# Fitting a nanobody to a charged helical site

The site considered here on bacterial phosphoribosyl-ATP pyrophosphatase poses a problem of mixed chemistry. Its helices present acidic, basic and nonpolar side chains close together, so a binder must cover greasy surface while offering partners to the polar groups it shields from water.

Target sequence: MSDILDRLAEILEARKQASPDASYVARLYAKGTDAILKKIGEEATETVMAAKDDQAEKIIYEVADLWFHTLVLLAHKGLKPADVLEELARREGLSGLTEKANRQGGST

Starting nanobody: QLQLVESGGGLVQAGGSMRLSCAASRNIRGYVMGWHRQAPGKQRELVAKIDKRDTEYADSVKGRFTISRDNTKNTVYLQMNSLKVEDTAVYYCAAEDQITDPVYWGQGTQVTVSS

Folding the sequences together gives this model.
């Protein structure tokens, strides 16, 4: 599951060495953070529109585009998809511990 | 494999208009589509590109050229108005994959602007 995110992160890291003339991602890096943020906002808007049109294929496509550009932001800031997955796992683990504590009545 | 076929080029007098078309062999959604041109003895240069609804143009063509796309026909257009002799070049359609970075190119169509 996370293997595709890790592979994408490796690709995005490699694009830091690519020419802006030869790579879309390299052009985003060269333009800087604000260009990446603009793309994230645009893709979020496209996702909203796709969902309102109730077109499953389009929703999947636009969500993938949104995720991709958030991965670009992470790479640009020296972060990895694993950092986000770790935060989500932390939240899930806290929810599970809360359920376990409730069931056991505080005996743990 | 994405294949791109340009059409619409030819000879036109300065001040005239011309519309280029680029037909793709499959869905162009998900690609940054663009037009590039190469004049004799010069390097290929970006003319215009379109990503969904966002467009960008080279400074030399702003206000004169318009890029558009029709996803239902898998076709990208370049409307060229107020043509100048310096617009003479081979025009190439391009599709850029955002992840893998191969740029798919058409064979090119000649545009010749005579004075």
């Amino acid at each position: 599951m996370s293997d595709i995110l890790d592979r994408l992160a490796e690709i995005l890291e490699a694009r830091k060495q690519a020419s802006p003339d030869a790579s879309y991602v390299a052009r985003l890096y060269a333009k800087g953070t604000d260009a990446i943020l603009k793309k994230i906002g645009e893709e979020a808007t496209e996702t909203v529109m796709a969902a309102k049109d109730d077109q499953a294929e389009k929703i999947i496509y636009e969500v993938a585009d949104l995720w991709f550009h958030t991965l670009v932001l992470l790479a640009h800031k020296g972060l990895k998809p694993a950092d986000v997955l770790e935060e989500l796992a932390r939240r899930e683990g806290l929810s599970g511990l809360t359920e376990k504590a409730n069931r056991q009545g505080g005996s743990t | 494999q994405l294949q791109l076929v340009e059409s619409g080029g030819g000879l036109v007098q300065a001040g005239g208009s011309m519309r280029l078309s680029c037909a793709a062999s499959r869905n162009i959604r998900g690609y940054v589509m663009g037009w590039h041109r190469q004049a004799p003895g010069k390097q290929r240069e970006l003319v215009a590109k379109i990503d969904k609804r966002d467009t960008e143009y080279a400074d030399s063509v702003k206000g004169r050229f318009t890029i558009s796309r029709d996803n239902t026909k898998n076709t990208v257009y370049l409307q060229m108005n107020s043509l100048k002799v310096e617009d003479t070049a081979v025009y190439y359609c391009a599709a850029e994959d955002q992840i893998t970075d191969p740029v798919y190119w058409g064979q090119g169509t000649q545009v010749t602007v005579s004075s």

All structures and effects on binding are computational judgments of a modelled interface, and none is measured. Numbering runs sequentially along each chain, without an antibody scheme. Each candidate mutates the baseline, the best nanobody so far.

## CDR1 and the start of CDR2

The first candidate changes R to S at position 29, in CDR1, and predicted binding is about the same. The starting nanobody cannot be placed reliably on the target, and neither can this variant, so there are no contacts to interpret. R29 stays.

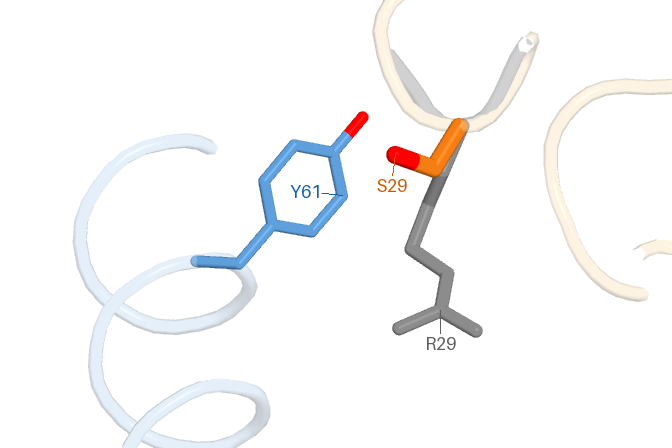
R to S at position 29 near target Y61, with the old side chain gray, the new one orange and the target blue. Each close-up shows one of several predicted models, with close polar atoms joined by dashes; a bond that most other predictions lack is treated as absent in the text.

Changing K to G at position 49, in CDR2, leaves the prediction essentially level. Removing this long, positive side chain still yields no dependable placement, and K49 is kept.

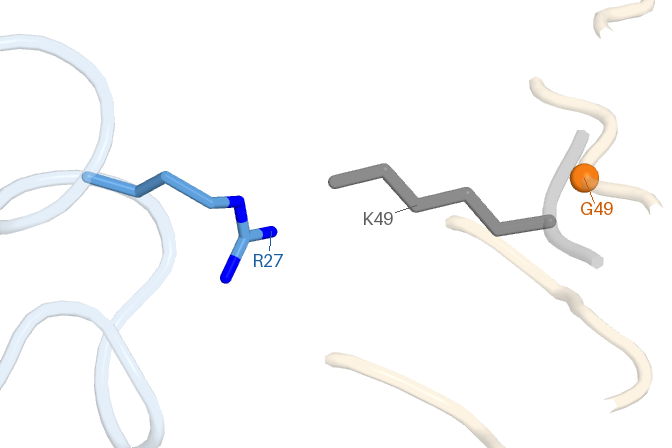
K to G at position 49, with target R27.

R to H at position 29 is predicted to improve binding. The nanobody now settles into a defined position, with H29 resting against target Y61 and D65 and hydrogen bonding to D65 and the Y61 backbone. Histidine's compact polar ring may supply a combination of packing and hydrogen bonding that serine cannot. This becomes the baseline.

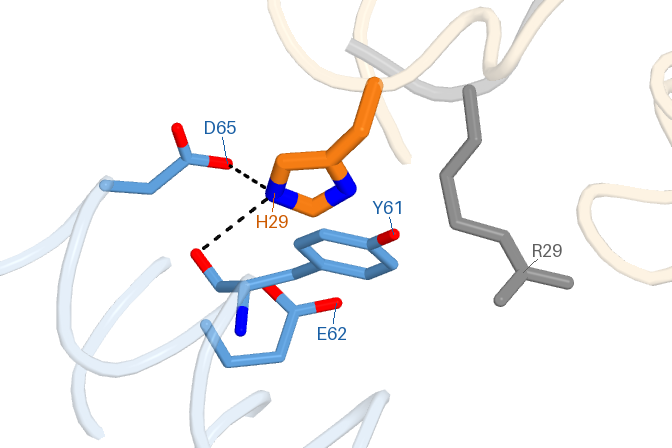
R to H at position 29, with target Y61, E62 and D65.

## CDR3 and the acidic patch

With E to Q at position 96, in CDR3, predicted binding is stronger. E96 forms a salt bridge with target R27, whereas Q96 hydrogen bonds to the backbone of target A22, and binder E56 takes over the pairing with R27. An amide can donate a hydrogen bond where a carboxylate cannot, which may favor this arrangement. Q96 is carried forward.

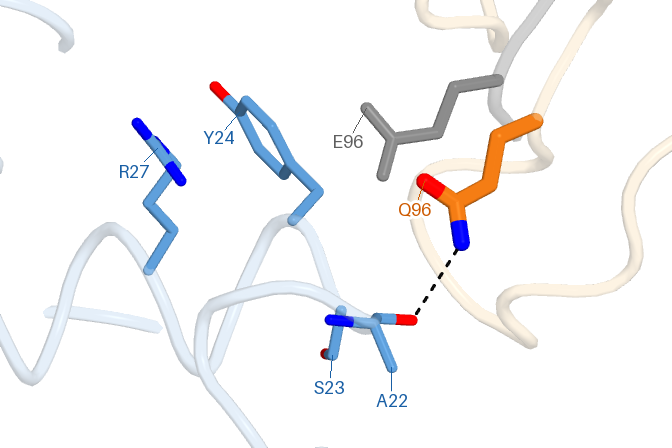
E to Q at position 96, with target A22, S23, Y24 and R27.

A candidate combining K to H at position 52 and P to A at position 102 comes out ahead in the prediction. In CDR2, K52 gives up salt bridges to target E43, E62 and D65, and H52 lies against target E46 instead. Position 102 has no lasting contact either way. Binder D101 gains a hydrogen bond to the target Y24 backbone, while target R15 loses its packing with D101 and its hydrogen bond to the binder T100 backbone. These exchanges do not clearly explain the gain, and neither mutation can be credited alone. Both join the baseline.

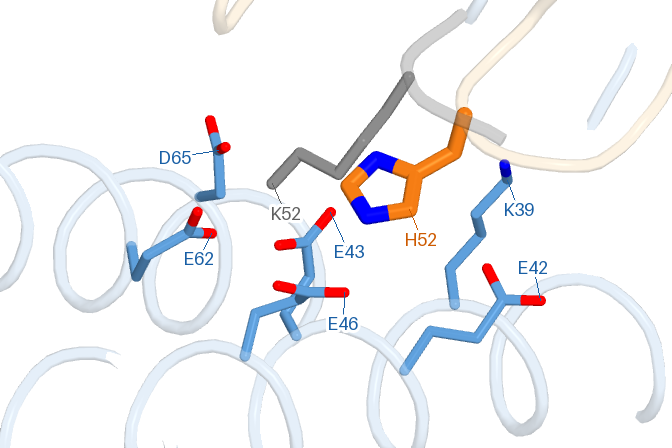
K to H at position 52, with target E43, E46, E62 and D65.

H to D at position 29, together with Q to D at position 96, is predicted to impair binding. In this baseline H29 contacts target Y61 and D65 and hydrogen bonds to target E62, while D29 brings a negative charge close to those acids. D96 loses the bond to target A22. Repulsion, the lost bond or both could be responsible, despite new contacts between binder H52 and target E43. Neither mutation is kept.

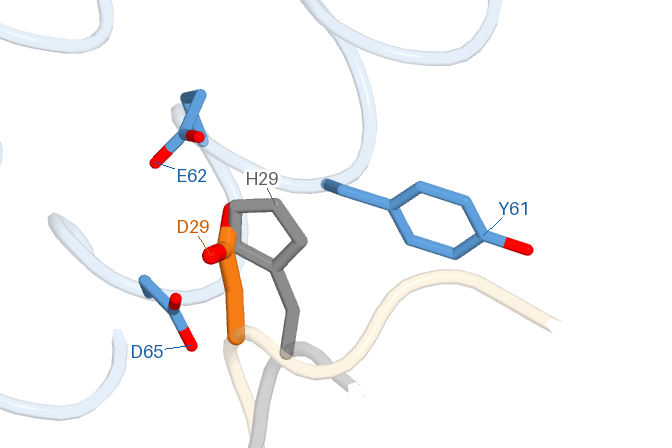
H to D at position 29, with target Y61, E62 and D65.

Pairing H to R at position 29 with Q to M at position 98 makes little difference to predicted binding. R29 forms salt bridges with target E43, E62 and D65 and still meets Y61, while M98, like glutamine, leans on target Y24. Arginine thus seems tolerable in this background, although histidine outperforms it in the starting one. The added salt bridges bring no net gain, and the baseline stands.

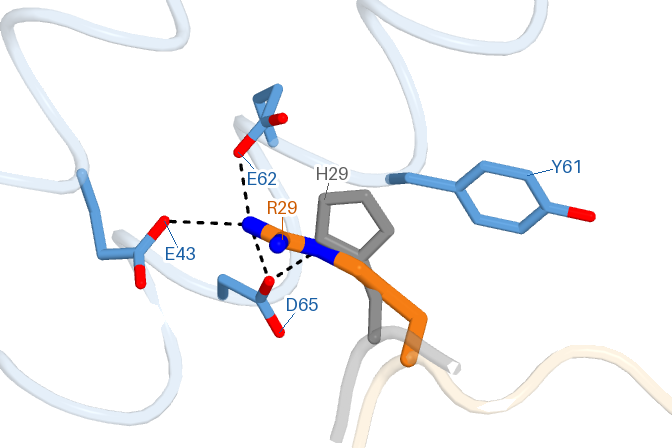
H to R at position 29, with target E43, Y61, E62 and D65.

## CDR2 between acids and bases

T to P at position 55 leaves predicted binding about where it is. Neither residue holds a contact with the target, and a new hydrogen bond from binder H52 to target E43 brings no evident benefit. The baseline is unchanged.

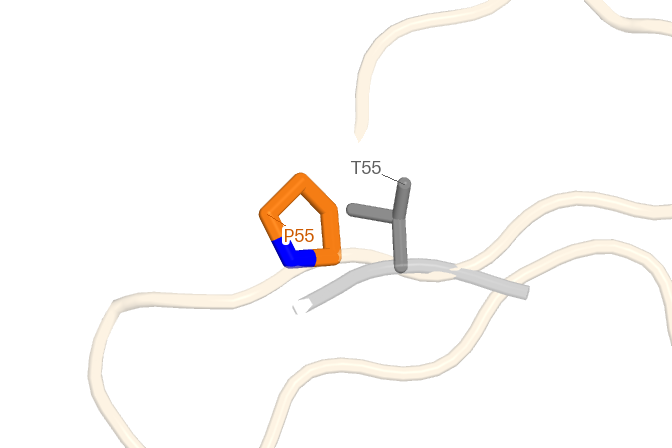
T to P at position 55, with no target residue near enough to draw.

Shortening E to D at position 56 is neutral in the prediction. Aspartate keeps the charge but loses the salt bridge to target R27, presumably for lack of reach. That bridge appears dispensable here, though E56 remains in the baseline.

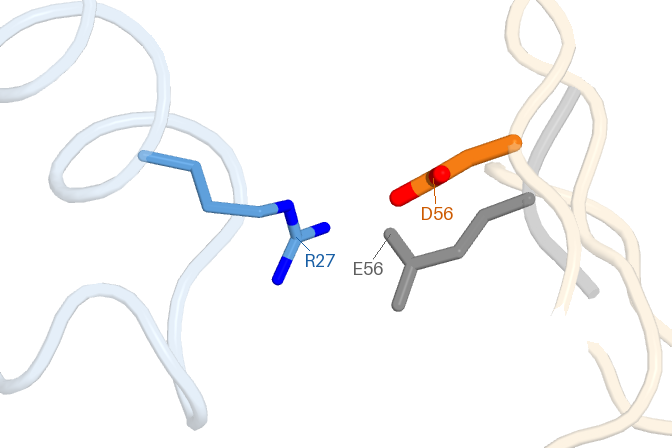
E to D at position 56, with target R27.

The next candidate combines H to N at position 52, T to P at position 55 and D to N at position 97, and predicted binding is stronger. N52 trades histidine's contact with target E46 for hydrogen bonds to target E43 and D65, a natural role for an amide among carboxylates. Positions 55 and 97 have no steady partner before or after. Elsewhere, binder R53 settles against target E42, the binder T100 backbone regains target R15, and binder D51 leaves target Y24. N52 is a plausible contributor, but its effect is not isolated. All three mutations are carried forward.

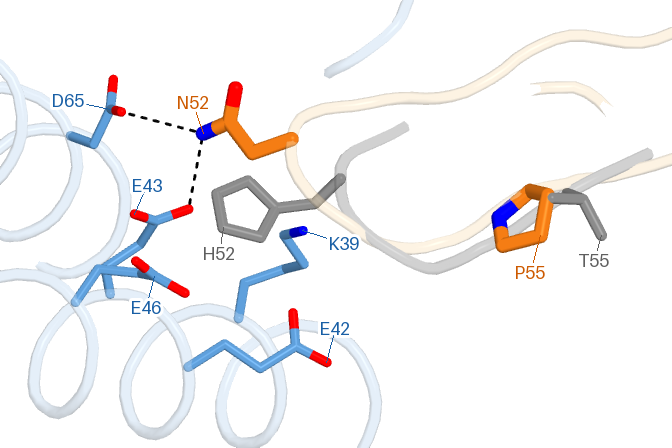
H to N at position 52 and T to P at position 55, with target K39, E42, E43, E46 and D65.

D to I at position 51 comes out behind in the prediction. A salt bridge with target K39 gives way to packing against target Y24, and binder R53 no longer rests on target E42. The nonpolar contact apparently fails to repay these losses, so D51 stays.

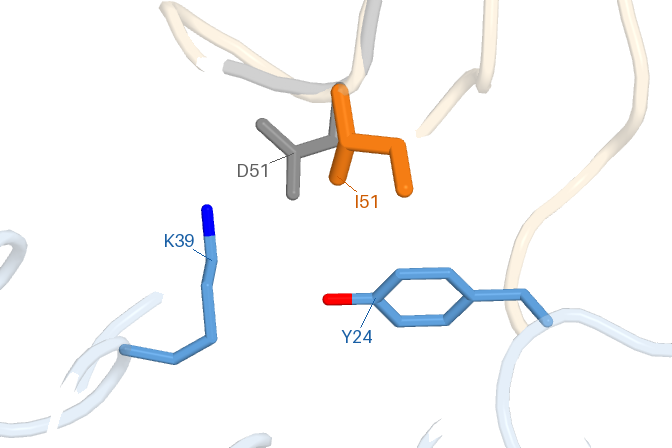
D to I at position 51, with target Y24 and K39.

## Around the target's aromatic residues

With N to V at position 27, in CDR1, predicted binding holds steady. Both side chains lie against target Y61, but only asparagine hydrogen bonds to it, suggesting that packing suffices here. The baseline keeps N27.

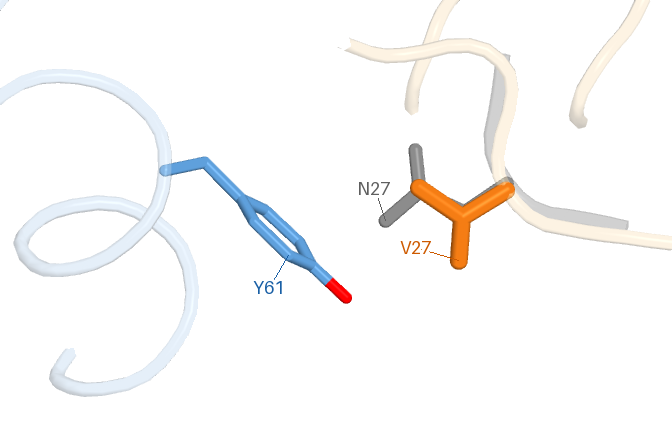
N to V at position 27, with target Y61.

Predicted binding is weaker for a candidate carrying G to A at position 30 and Q to G at position 98. G30 only grazes target D65, and A30 has no lasting contact. G98 replaces glutamine's packing against target Y24 with faint contact to target Y24, V25 and F68. Lost packing is a reasonable explanation, but adding or removing glycine also changes which shapes a loop can adopt, so either mutation may matter. Both are dropped.

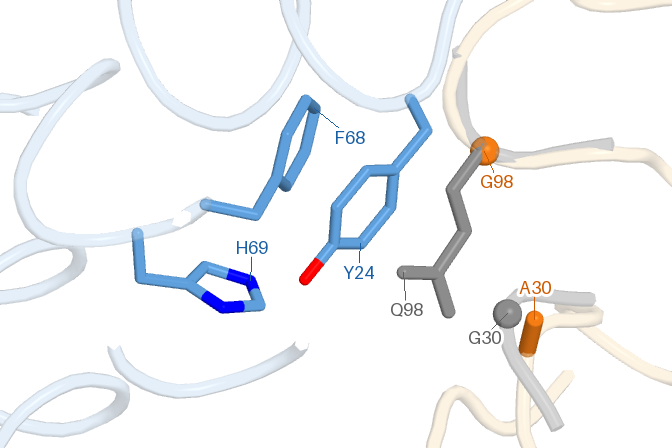
Q to G at position 98 and G to A at position 30, with target Y24, F68 and H69.

On its own, Q to M at position 98 ties roughly with the baseline in the prediction. Methionine covers target Y24 as glutamine does, so side-chain length may matter more than polarity at this spot. Q98 is retained.

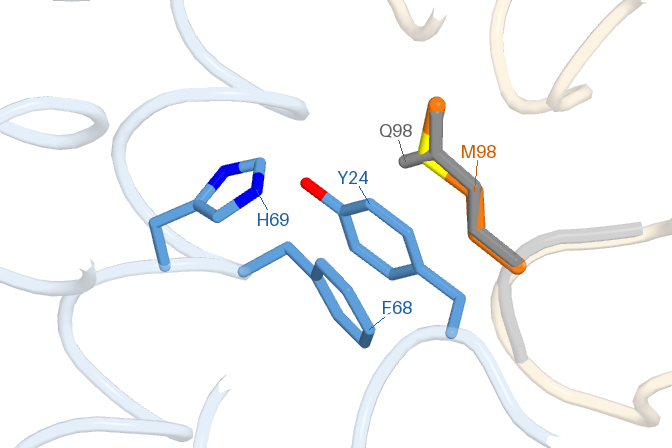
Q to M at position 98, with target Y24, F68 and H69.

## The charged residues of CDR2 and CDR3

Together, N to I at position 27, R to S at position 53 and D to Y at position 101 are predicted to impair binding severely. In the baseline, N27 contacts target Y61, and R53 lies on target E42 and forms a salt bridge with E46. D101 pairs with target R15 and hydrogen bonds to target S23 and the Y24 backbone. The variant has no trustworthy placement, so its contacts are unknown. Since valine is tolerated at position 27, suspicion falls more on positions 53 and 101, without separating them. None of the mutations is kept.

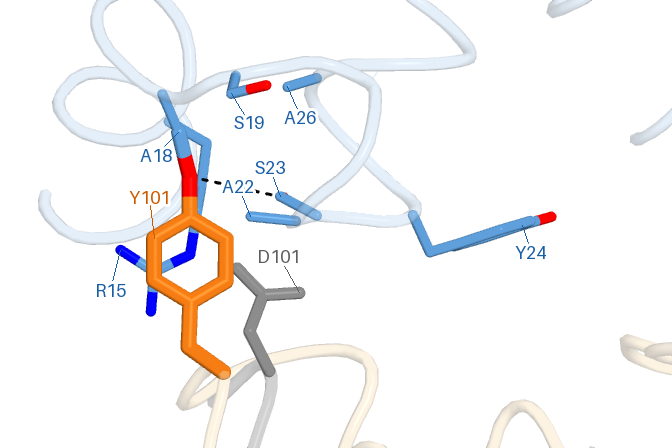
D to Y at position 101, with target residues including R15, S23 and Y24.

When D to T at position 51 accompanies E to N at position 56, predicted binding is weaker. T51 meets target Y24 and hydrogen bonds to target K39, but cannot form aspartate's salt bridge. N56 loses the bridges that E56 now makes with target R27 and K31, and binder R53 again leaves target E42. Both replacements tried at position 51 are consistent with a preference for negative charge, although position 56 may share the cost here. The baseline stands.

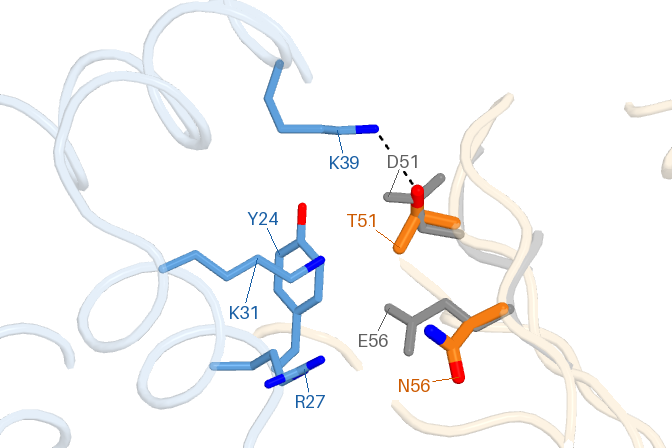
D to T at position 51 and E to N at position 56, with target Y24, R27, K31 and K39.

## The whole interface

The best design carries H29, N52, P55, Q96, N97 and A102. Its interface is confidently modelled, and its predicted binding is far stronger than that of the starting nanobody.

Its sequence: QLQLVESGGGLVQAGGSMRLSCAASRNIHGYVMGWHRQAPGKQRELVAKIDNRDPEYADSVKGRFTISRDNTKNTVYLQMNSLKVEDTAVYYCAAQNQITDAVYWGQGTQVTVSS

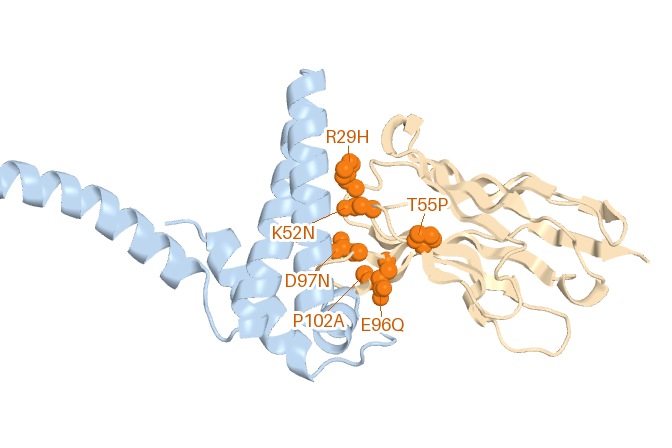
The whole final complex, with the target pale blue, the binder pale orange and side chains that differ from the start as orange spheres.

Toward the target's acidic patch and neighboring Y61, the predictions favor binder side chains that pack or donate hydrogen bonds: H29, N52 and R53, with asparagine or valine at position 27. Toward the target's basic residues they favor acids, most clearly binder D51 opposite target K39. Binder D54 and E56 also form salt bridges, though D54 is untested and E56 tolerates shortening.

In CDR3, the predictions favor an amide at position 96 for the target A22 backbone and a long side chain at position 98 over target Y24. Binder I99, never varied, supplies nonpolar contact with target L8, I11 and F68, while binder D101 and the nearby backbone hold target R15.

The predictions argue against a hydrophobic replacement for binder D51. With less certainty, because the mutations come in groups, they also disfavor aspartate at positions 29 and 96, alanine at 30 with glycine at 98, and removing the charges at 53 and 101.